# Reshaping a nanobody's interface with CcdB

A leucine marked the site, sitting where a strand of the bacterial toxin CcdB turned into a helix. The target was an alphaproteobacterial CcdB, and the binder a nanobody of 124 residues.

Target sequence: MAQFDVHRNLSGDERVPFLLDVQSPVLSSLKTRVVIPVVPLSEYPVPMSRINPVVEIAGVAYVLATTELAGAPATLLGEIVASLSDKRHDIVNAIDFLHQGY

Starting nanobody: QVKLEESGGGSVQTGGSLRLTCAASGRTSSIKAVGWFRQAPGKEREFVSGIWWNYGVTGYADSVKGRFTISRDNAKNTVDLQMNSLKPEDTAIYYCAATDRRISRFRAEDFEYWGQGTQVTVSS

The two are predicted to dock like this:
């Protein structure tokens, strides 16, 4: 389980197929992870370019719903389906924008 | 209306390369996605590669990932498909398609505008 791994969402909420793990590996022993919901592009209101990065996973476009960042029990993070570590800069910038507005 | 015209098809030996071009004309400002589909004899039309226009995000079918590259040329209003390491299984009519709809995945049923197709033949 690594930062920026994309996990299948085991909560049963079909509107949110995946959860992006954004928690630092330094905190990997915790029972919770900080996650960003990963939502299909067609199901998300018009994404804001800086706060809602758009990514492709297995031929499908998704929106990173950064404004819905939340803590989740680690048990809700299912199988890893992708890594977004190559998008670290965009993800961190979206989180910074959420908290700082710049 | 949007009109699409494919070019660049032809015959090539296994391991060869071809570059397909899709030229879009007409009312292109409303396009949300452009995709390449292909249809081999006796088979269903299948997704090959596509681009979500406003986001610069690209997608590929598993069968072509790593071998095909989709790109666009904003100056020429074209979308290109670079096809490398071609195999006999890639033999098909290749279609360019475009949609005004906001889509998450490339399904042929969601596309309103289609080119006439260009034949690609890969011999062994």
């Amino acid at each position: 389980m690594a930062q920026f791994d994309v996990h299948r969402n085991l909560s049963g909420d079909e509107r949110v197929p995946f959860l992006l793990d954004v928690q630092s590996p330094v905190l990997s022993s915790l029972k919770t992870r900080v996650v960003i919901p990963v939502v299909p592009l067609s199901e998300y209101p018009v994404p804001m370019s800086r706060i809602n990065p758009v990514v492709e996973i297995a031929g499908v476009a998704y929106v990173l719903a950064t404004t819905e960042l939340a803590g989740a029990p680690a048990t809700l993070l299912g199988e890893i389906v992708a890594s977004l570590s190559d998008k670290r800069h965009d993800i961190v910038n979206a989180i910074d924008f959420l908290h700082q507005g710049y | 209306q949007v009109k699409l015209e494919e070019s660049g098809g032809g015959s090539v030996q296994t391991g060869g390369s071809l570059r397909l071009t899709c030229a879009a004309s007409g009312r292109t400002s409303s396009i949300k996605a452009v995709g390449w589909f292909r249809q081999a004899p006796g088979k269903e039309r299948e997704f090959v590669s596509g681009i979500w226009w406003n986001y610069g995000v690209t997608g590929y079918a598993d069968s072509v990932k790593g071998r095909f590259t989709i790109s666009r040329d904003n100056a020429k209003n074209t979308v290109d498909l670079q096809m490398n390491s071609l195999k006999p299984e890639d033999t098909a009519i290749y279609y360019c398609a475009a949609t005004d709809r906001r889509i998450s995945r490339f399904r042929a049923e969601d596309f309103e505008y289609w080119g006439q197709g260009t034949q690609v033949t890969v011999s062994s």

All structures were computed, and each replacement's effect was judged from a model's scoring of the interface, never measured. Numbering is sequential along each chain, without antibody conventions.

Initially, W52, Y55 and V57 of the nanobody's CDR2 covered a largely nonpolar target surface beside that leucine, L41. From CDR3, R102 and S104 supplied hydrogen bonds, while R105 rested on target V60. Each candidate was compared with the best design so far, the parent sequence.

## 1. Y55L and R105D

Y55L with R105D was predicted to be severely damaging. Y55 had lain against target L41, P47 and V54, and R105 against V60. The candidate had no reliable placement, so the smaller side chain at 55 and the charge reversal at 105 both remained suspects.

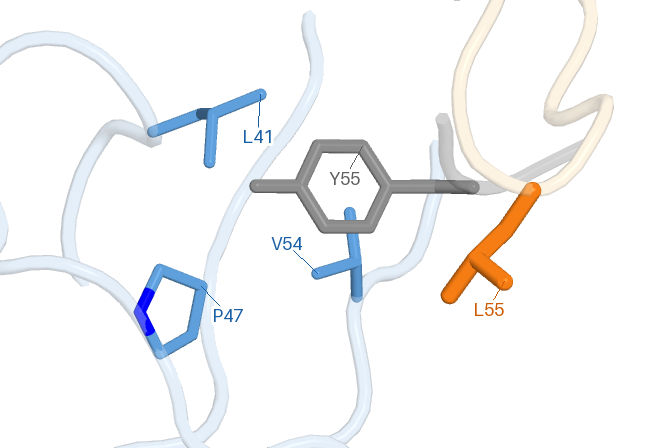
Y55L overlaid on the parent pose near target L41, P47 and V54, with the old side chain gray, the new orange and target residues blue. In every panel, a dashed line is a polar contact in that particular model; a bond that most other predictions lack is treated as absent in the text.

## 2. T58Y, R102Y and S104M

Predicted affinity fell sharply with T58Y, R102Y and S104M. T58 had only grazed target E56, but R102 had hydrogen-bonded to the backbone of target L41, Y44 and P45, and S104 to L41, S42 and A61. Altering both polar anchors may explain why no convincing complex emerged.

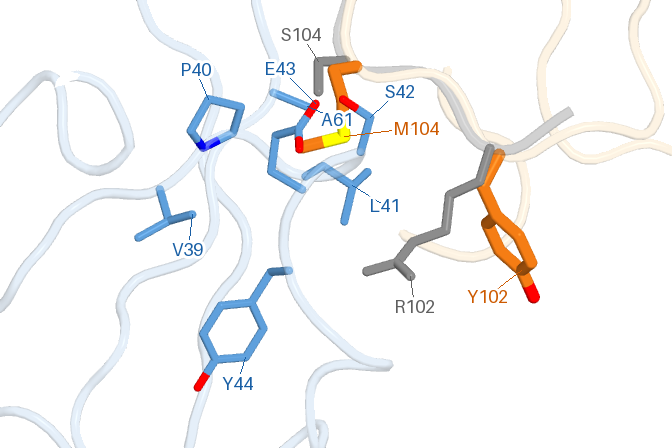
S104M and R102Y overlaid on the parent pose near target L41, S42, Y44 and A61.

## 3. W52Y, R102Q and S104A

The combination of W52Y, R102Q and S104A was far inferior by the score, and its pose was uncertain. It shrank the ring covering target E56, V60 and A61, shortened residue 102 and removed the hydroxyl at 104. These effects could not be separated.

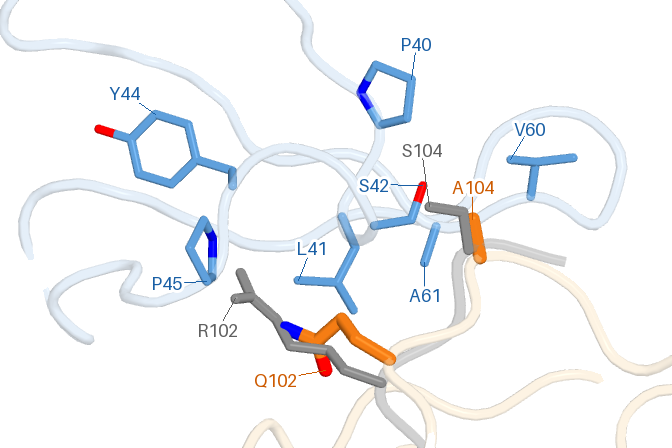
S104A and R102Q near target L41, S42, Y44 and P45.

## 4. R102S, S104G and R105L

R102S, S104G and R105L together were predicted to be very damaging, leaving no dependable pose. Serine lacks arginine's reach toward the target backbone, and glycine has no side chain to offer target S42. Leucine's fit against target V60 could not be judged.

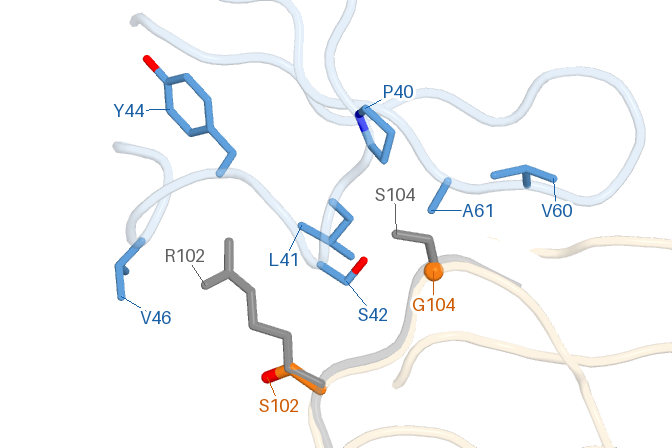
S104G and R102S overlaid on the parent pose near target L41, S42 and Y44.

## 5. S104F

S104F alone lowered predicted affinity steeply, and the binder could no longer be placed with confidence. The serine had hydrogen-bonded to target S42 and the L41 and S42 backbone, while its main chain paired with A61. A bulky ring without a hydroxyl probably suited this polar niche poorly.

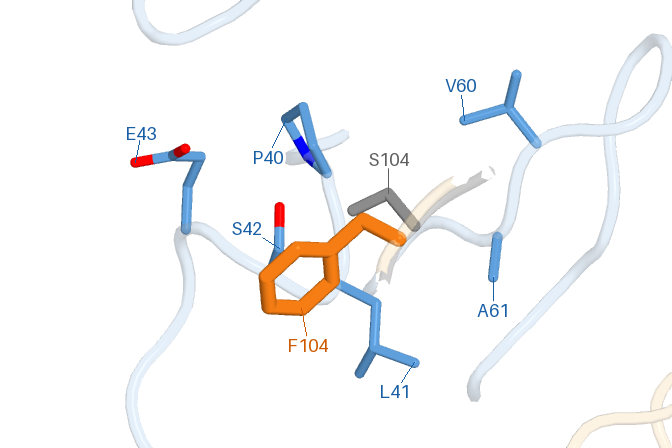
S104F overlaid on the parent pose near target L41, S42 and A61.

## 6. G59S, D100E and A108E

G59S, D100E and A108E were predicted to be advantageous, and all entered the parent sequence. The binder's glycine had hardly reached target E56, whereas serine packed against it and formed a hydrogen bond. Positions 100 and 108 made no steady target contact before or after. A hydroxyl meeting a carboxylate was the likeliest explanation, though G59S was not tested alone.

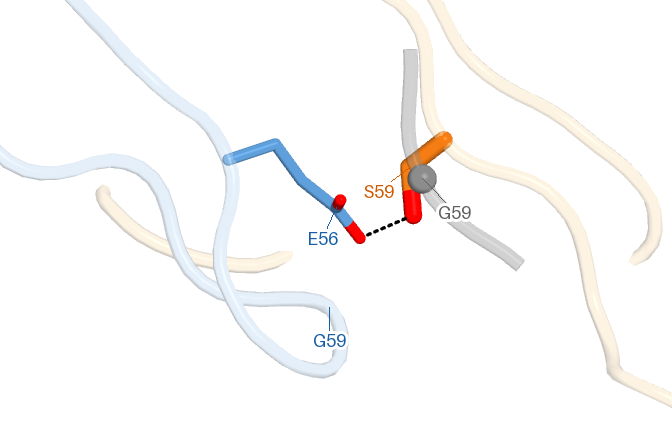
G59S in the binder, near target E56 and G59.

## 7. S59R

S59R was inferior by the score. Arginine might have paired with target E56, but it instead packed on target G59 and hydrogen-bonded to its backbone. Losing the E56 contact apparently cost more than this offered, even with a new bond from binder R102 to the target S42 backbone.

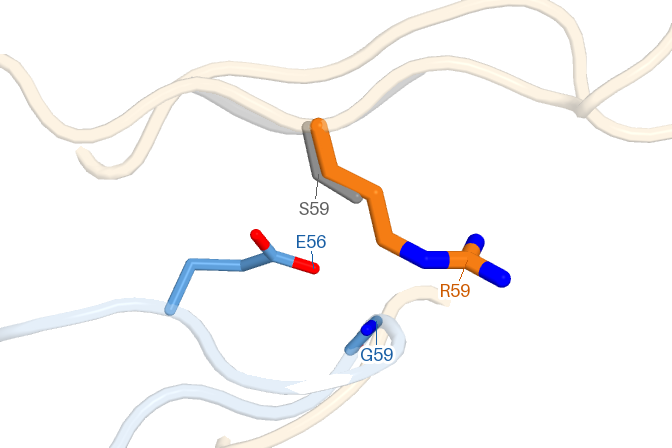
S59R near target E56 and G59.

## 8. V57M and S104L

With V57M and S104L, predicted affinity dropped heavily and no trustworthy pose remained. V57 had fitted against target V54 and E56. Leucine at 104 repeated the exchange of a hydroxyl for nonpolar bulk, which may have been damaging enough by itself.

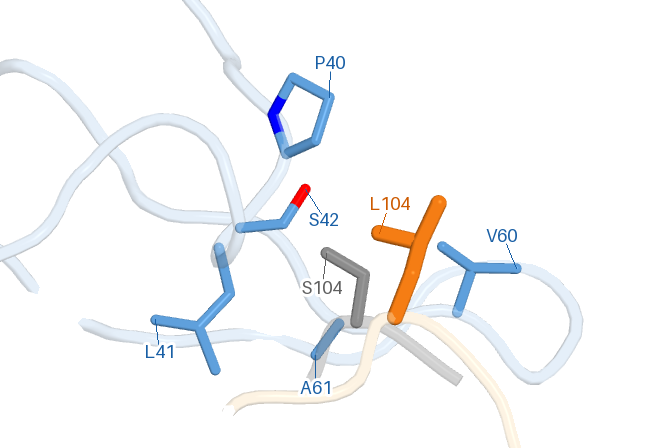
S104L near target L41, S42 and A61.

## 9. S59Q and R102F

Pairing S59Q with R102F gave a far inferior score and an unresolved binding mode. S59 had bonded to target E56, and R102 to the backbone of target L41 and Y44. A phenyl ring could not supply the latter bonds, though either replacement might have contributed.

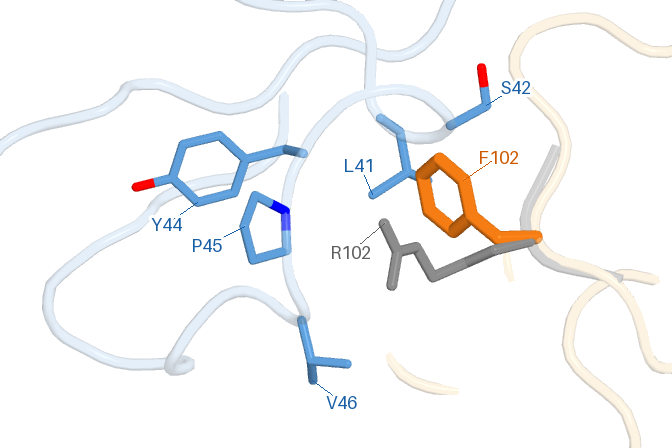
R102F overlaid on the parent pose near target L41, Y44 and P45.

## 10. R102Q

Predicted affinity rose with R102Q, which joined the parent sequence. Arginine's bonds to the target L41 and Y44 backbone gave way to packing on L41 and P45 and a bond to the P45 backbone. A shorter, neutral amide seemed to suit this partly nonpolar edge. That cast suspicion on W52Y and S104A in candidate 3, although its parent differed.

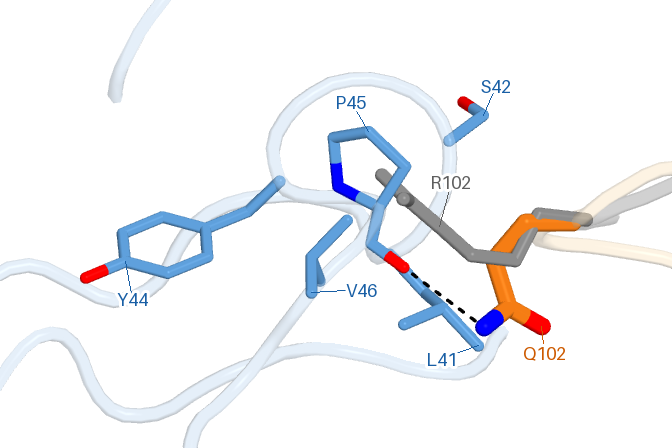
R102Q near target L41, Y44 and P45.

## 11. W52Y and I103T

W52Y with I103T was predicted to be damaging. Tyrosine kept tryptophan's packing on target L41 and A61 but lost E56, while residue 103 stayed peripheral. The smaller ring was a plausible cause. Hydrogen bonds gained from binder S59 to target E56, and from Q102 to the target L41 and Y44 backbone, did not compensate.

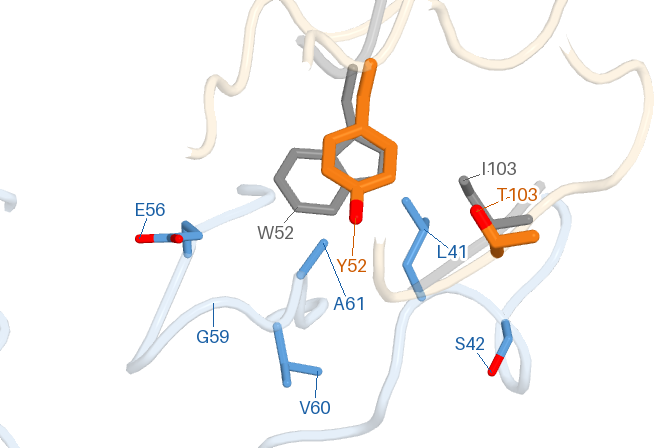
W52Y and I103T near target L41, S42, E56 and A61.

## 12. S59Q

On its own, S59Q lowered predicted affinity. In this parent, serine only brushed target E56 and G59. Glutamine packed on G59, and binder W52 lost its contact with E56. As with arginine, a longer side chain seemed to favor target G59 at the expense of E56.

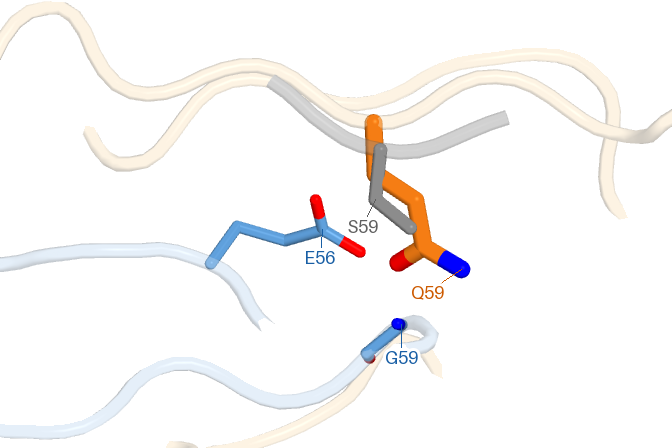
S59Q near target E56 and G59.

## 13. W53L and F111L

The candidate carrying W53L and F111L was superior by the score and became the parent sequence. Neither position touched the target steadily, before or after, but binder S59 regained its hydrogen bond to target E56. The loops may have settled differently; direct contacts did not explain the gain.

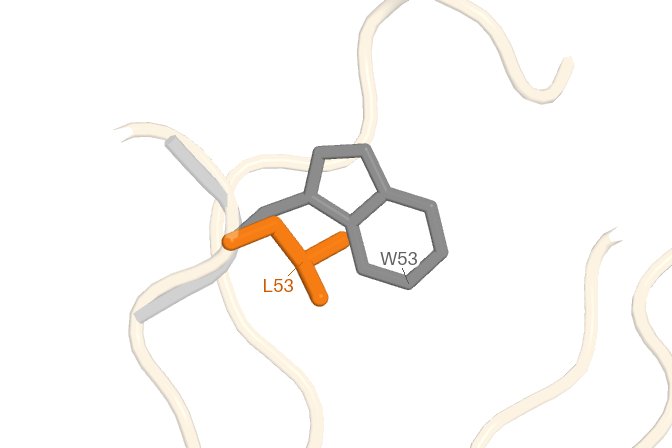
W53L, with no target residue close enough to draw.

## 14. Y55W, I103L and S104N

Y55W, I103L and S104N were predicted to be strongly damaging. Tryptophan kept tyrosine's target partners, and residue 103 remained marginal. Asparagine still bonded to target S42 and A61 but lost the L41 backbone, while binder Q102 lost its hold on target P45. Even a modestly larger polar residue at 104 may have disturbed CDR3.

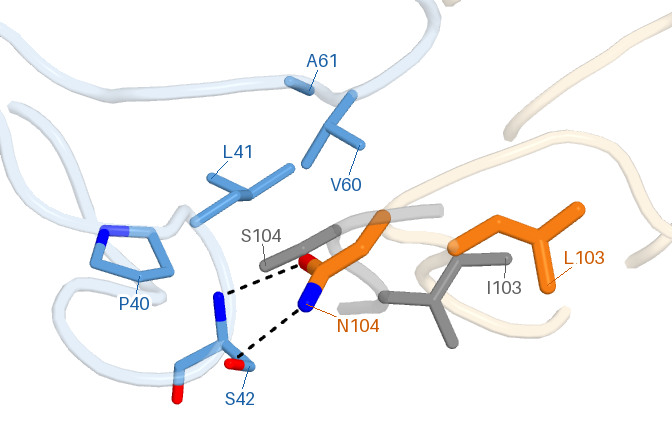
S104N and I103L near target L41, S42 and A61.

## 15. T58S, Q102Y and S104H

Predicted affinity fell far with T58S, Q102Y and S104H. Residue 58 still only skimmed target E56. Tyrosine scarcely reached target P45, giving up glutamine's packing and hydrogen bond. Histidine packed on target S42 and V60 and kept the main-chain bond to A61, but lost serine's other bonds. Both anchors appeared weakened.

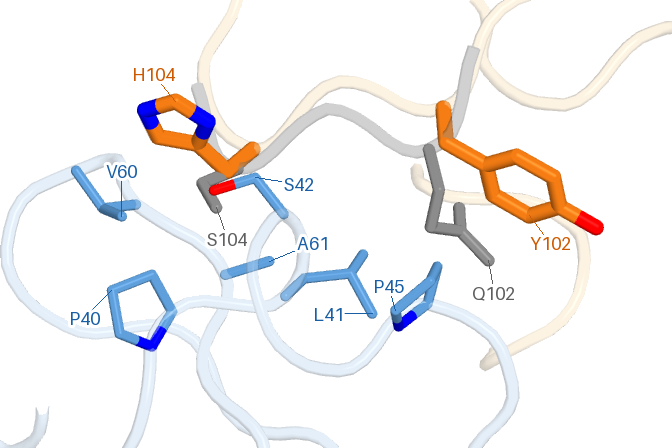
S104H and Q102Y near target L41, S42, P45 and V60.

## 16. V57M and R105Y

V57M with R105Y was far inferior by the score. Methionine added target V55 and A61 to valine's contacts with V54 and E56, and tyrosine packed on V60 as arginine had. Binder S59, however, lost both its bond to E56 and its packing there. Methionine may have crowded that corner, though R105Y could not be excluded.

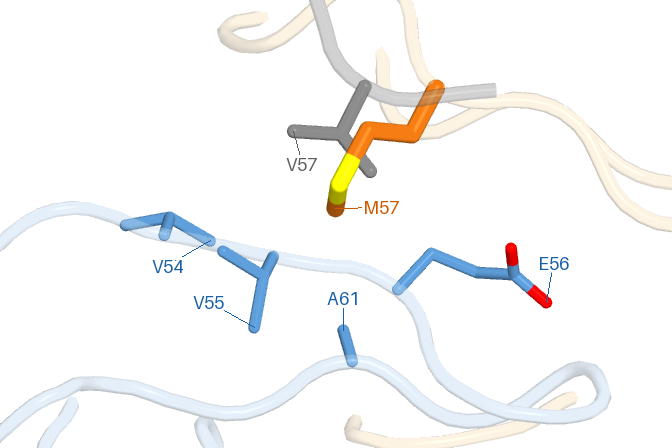
V57M near target V54, V55, E56 and A61.

## The final design

Candidate 13 was best overall, carrying W53L, G59S, D100E, R102Q, A108E and F111L. It was far superior to the start by the score, with a confidently modelled interface.

Final nanobody: QVKLEESGGGSVQTGGSLRLTCAASGRTSSIKAVGWFRQAPGKEREFVSGIWLNYGVTSYADSVKGRFTISRDNAKNTVDLQMNSLKPEDTAIYYCAATERQISRFREEDLEYWGQGTQVTVSS

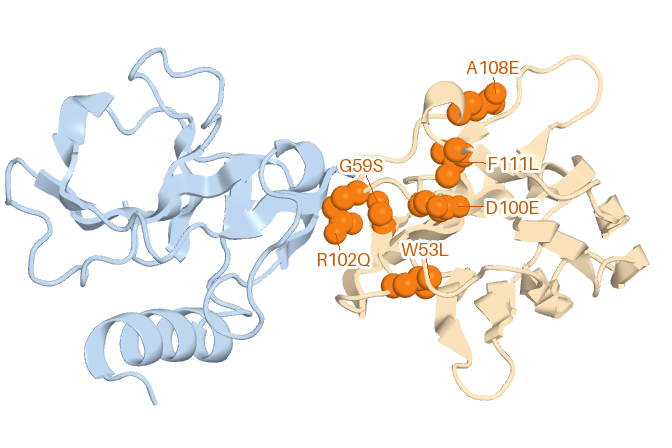
The final complex, with the target pale blue, the binder pale orange and side chains that differ from the start as orange spheres.

## What the predictions favored

The predictions favored nonpolar cover edged with compact hydrogen-bonding side chains. Binder W52 covered target L41, E56 and A61; Y55 covered L41, P47 and V54; V57 met V54 and E56; and R105 rested on V60. These four were only replaced in combinations, so keeping them was a cautious choice.

At the polar positions, serine was preferred at 59 beside target E56, and glutamine at 102 against target L41 and P45. Serine at 104 bridged target L41, S42 and A61, and every candidate that replaced it fared far worse, though only S104F was tested alone.

The predictions argued against replacing S104, lengthening residue 59 and, less directly, putting aromatic rings at 102. Extra contacts offered no assurance of higher predicted affinity when existing ones were lost.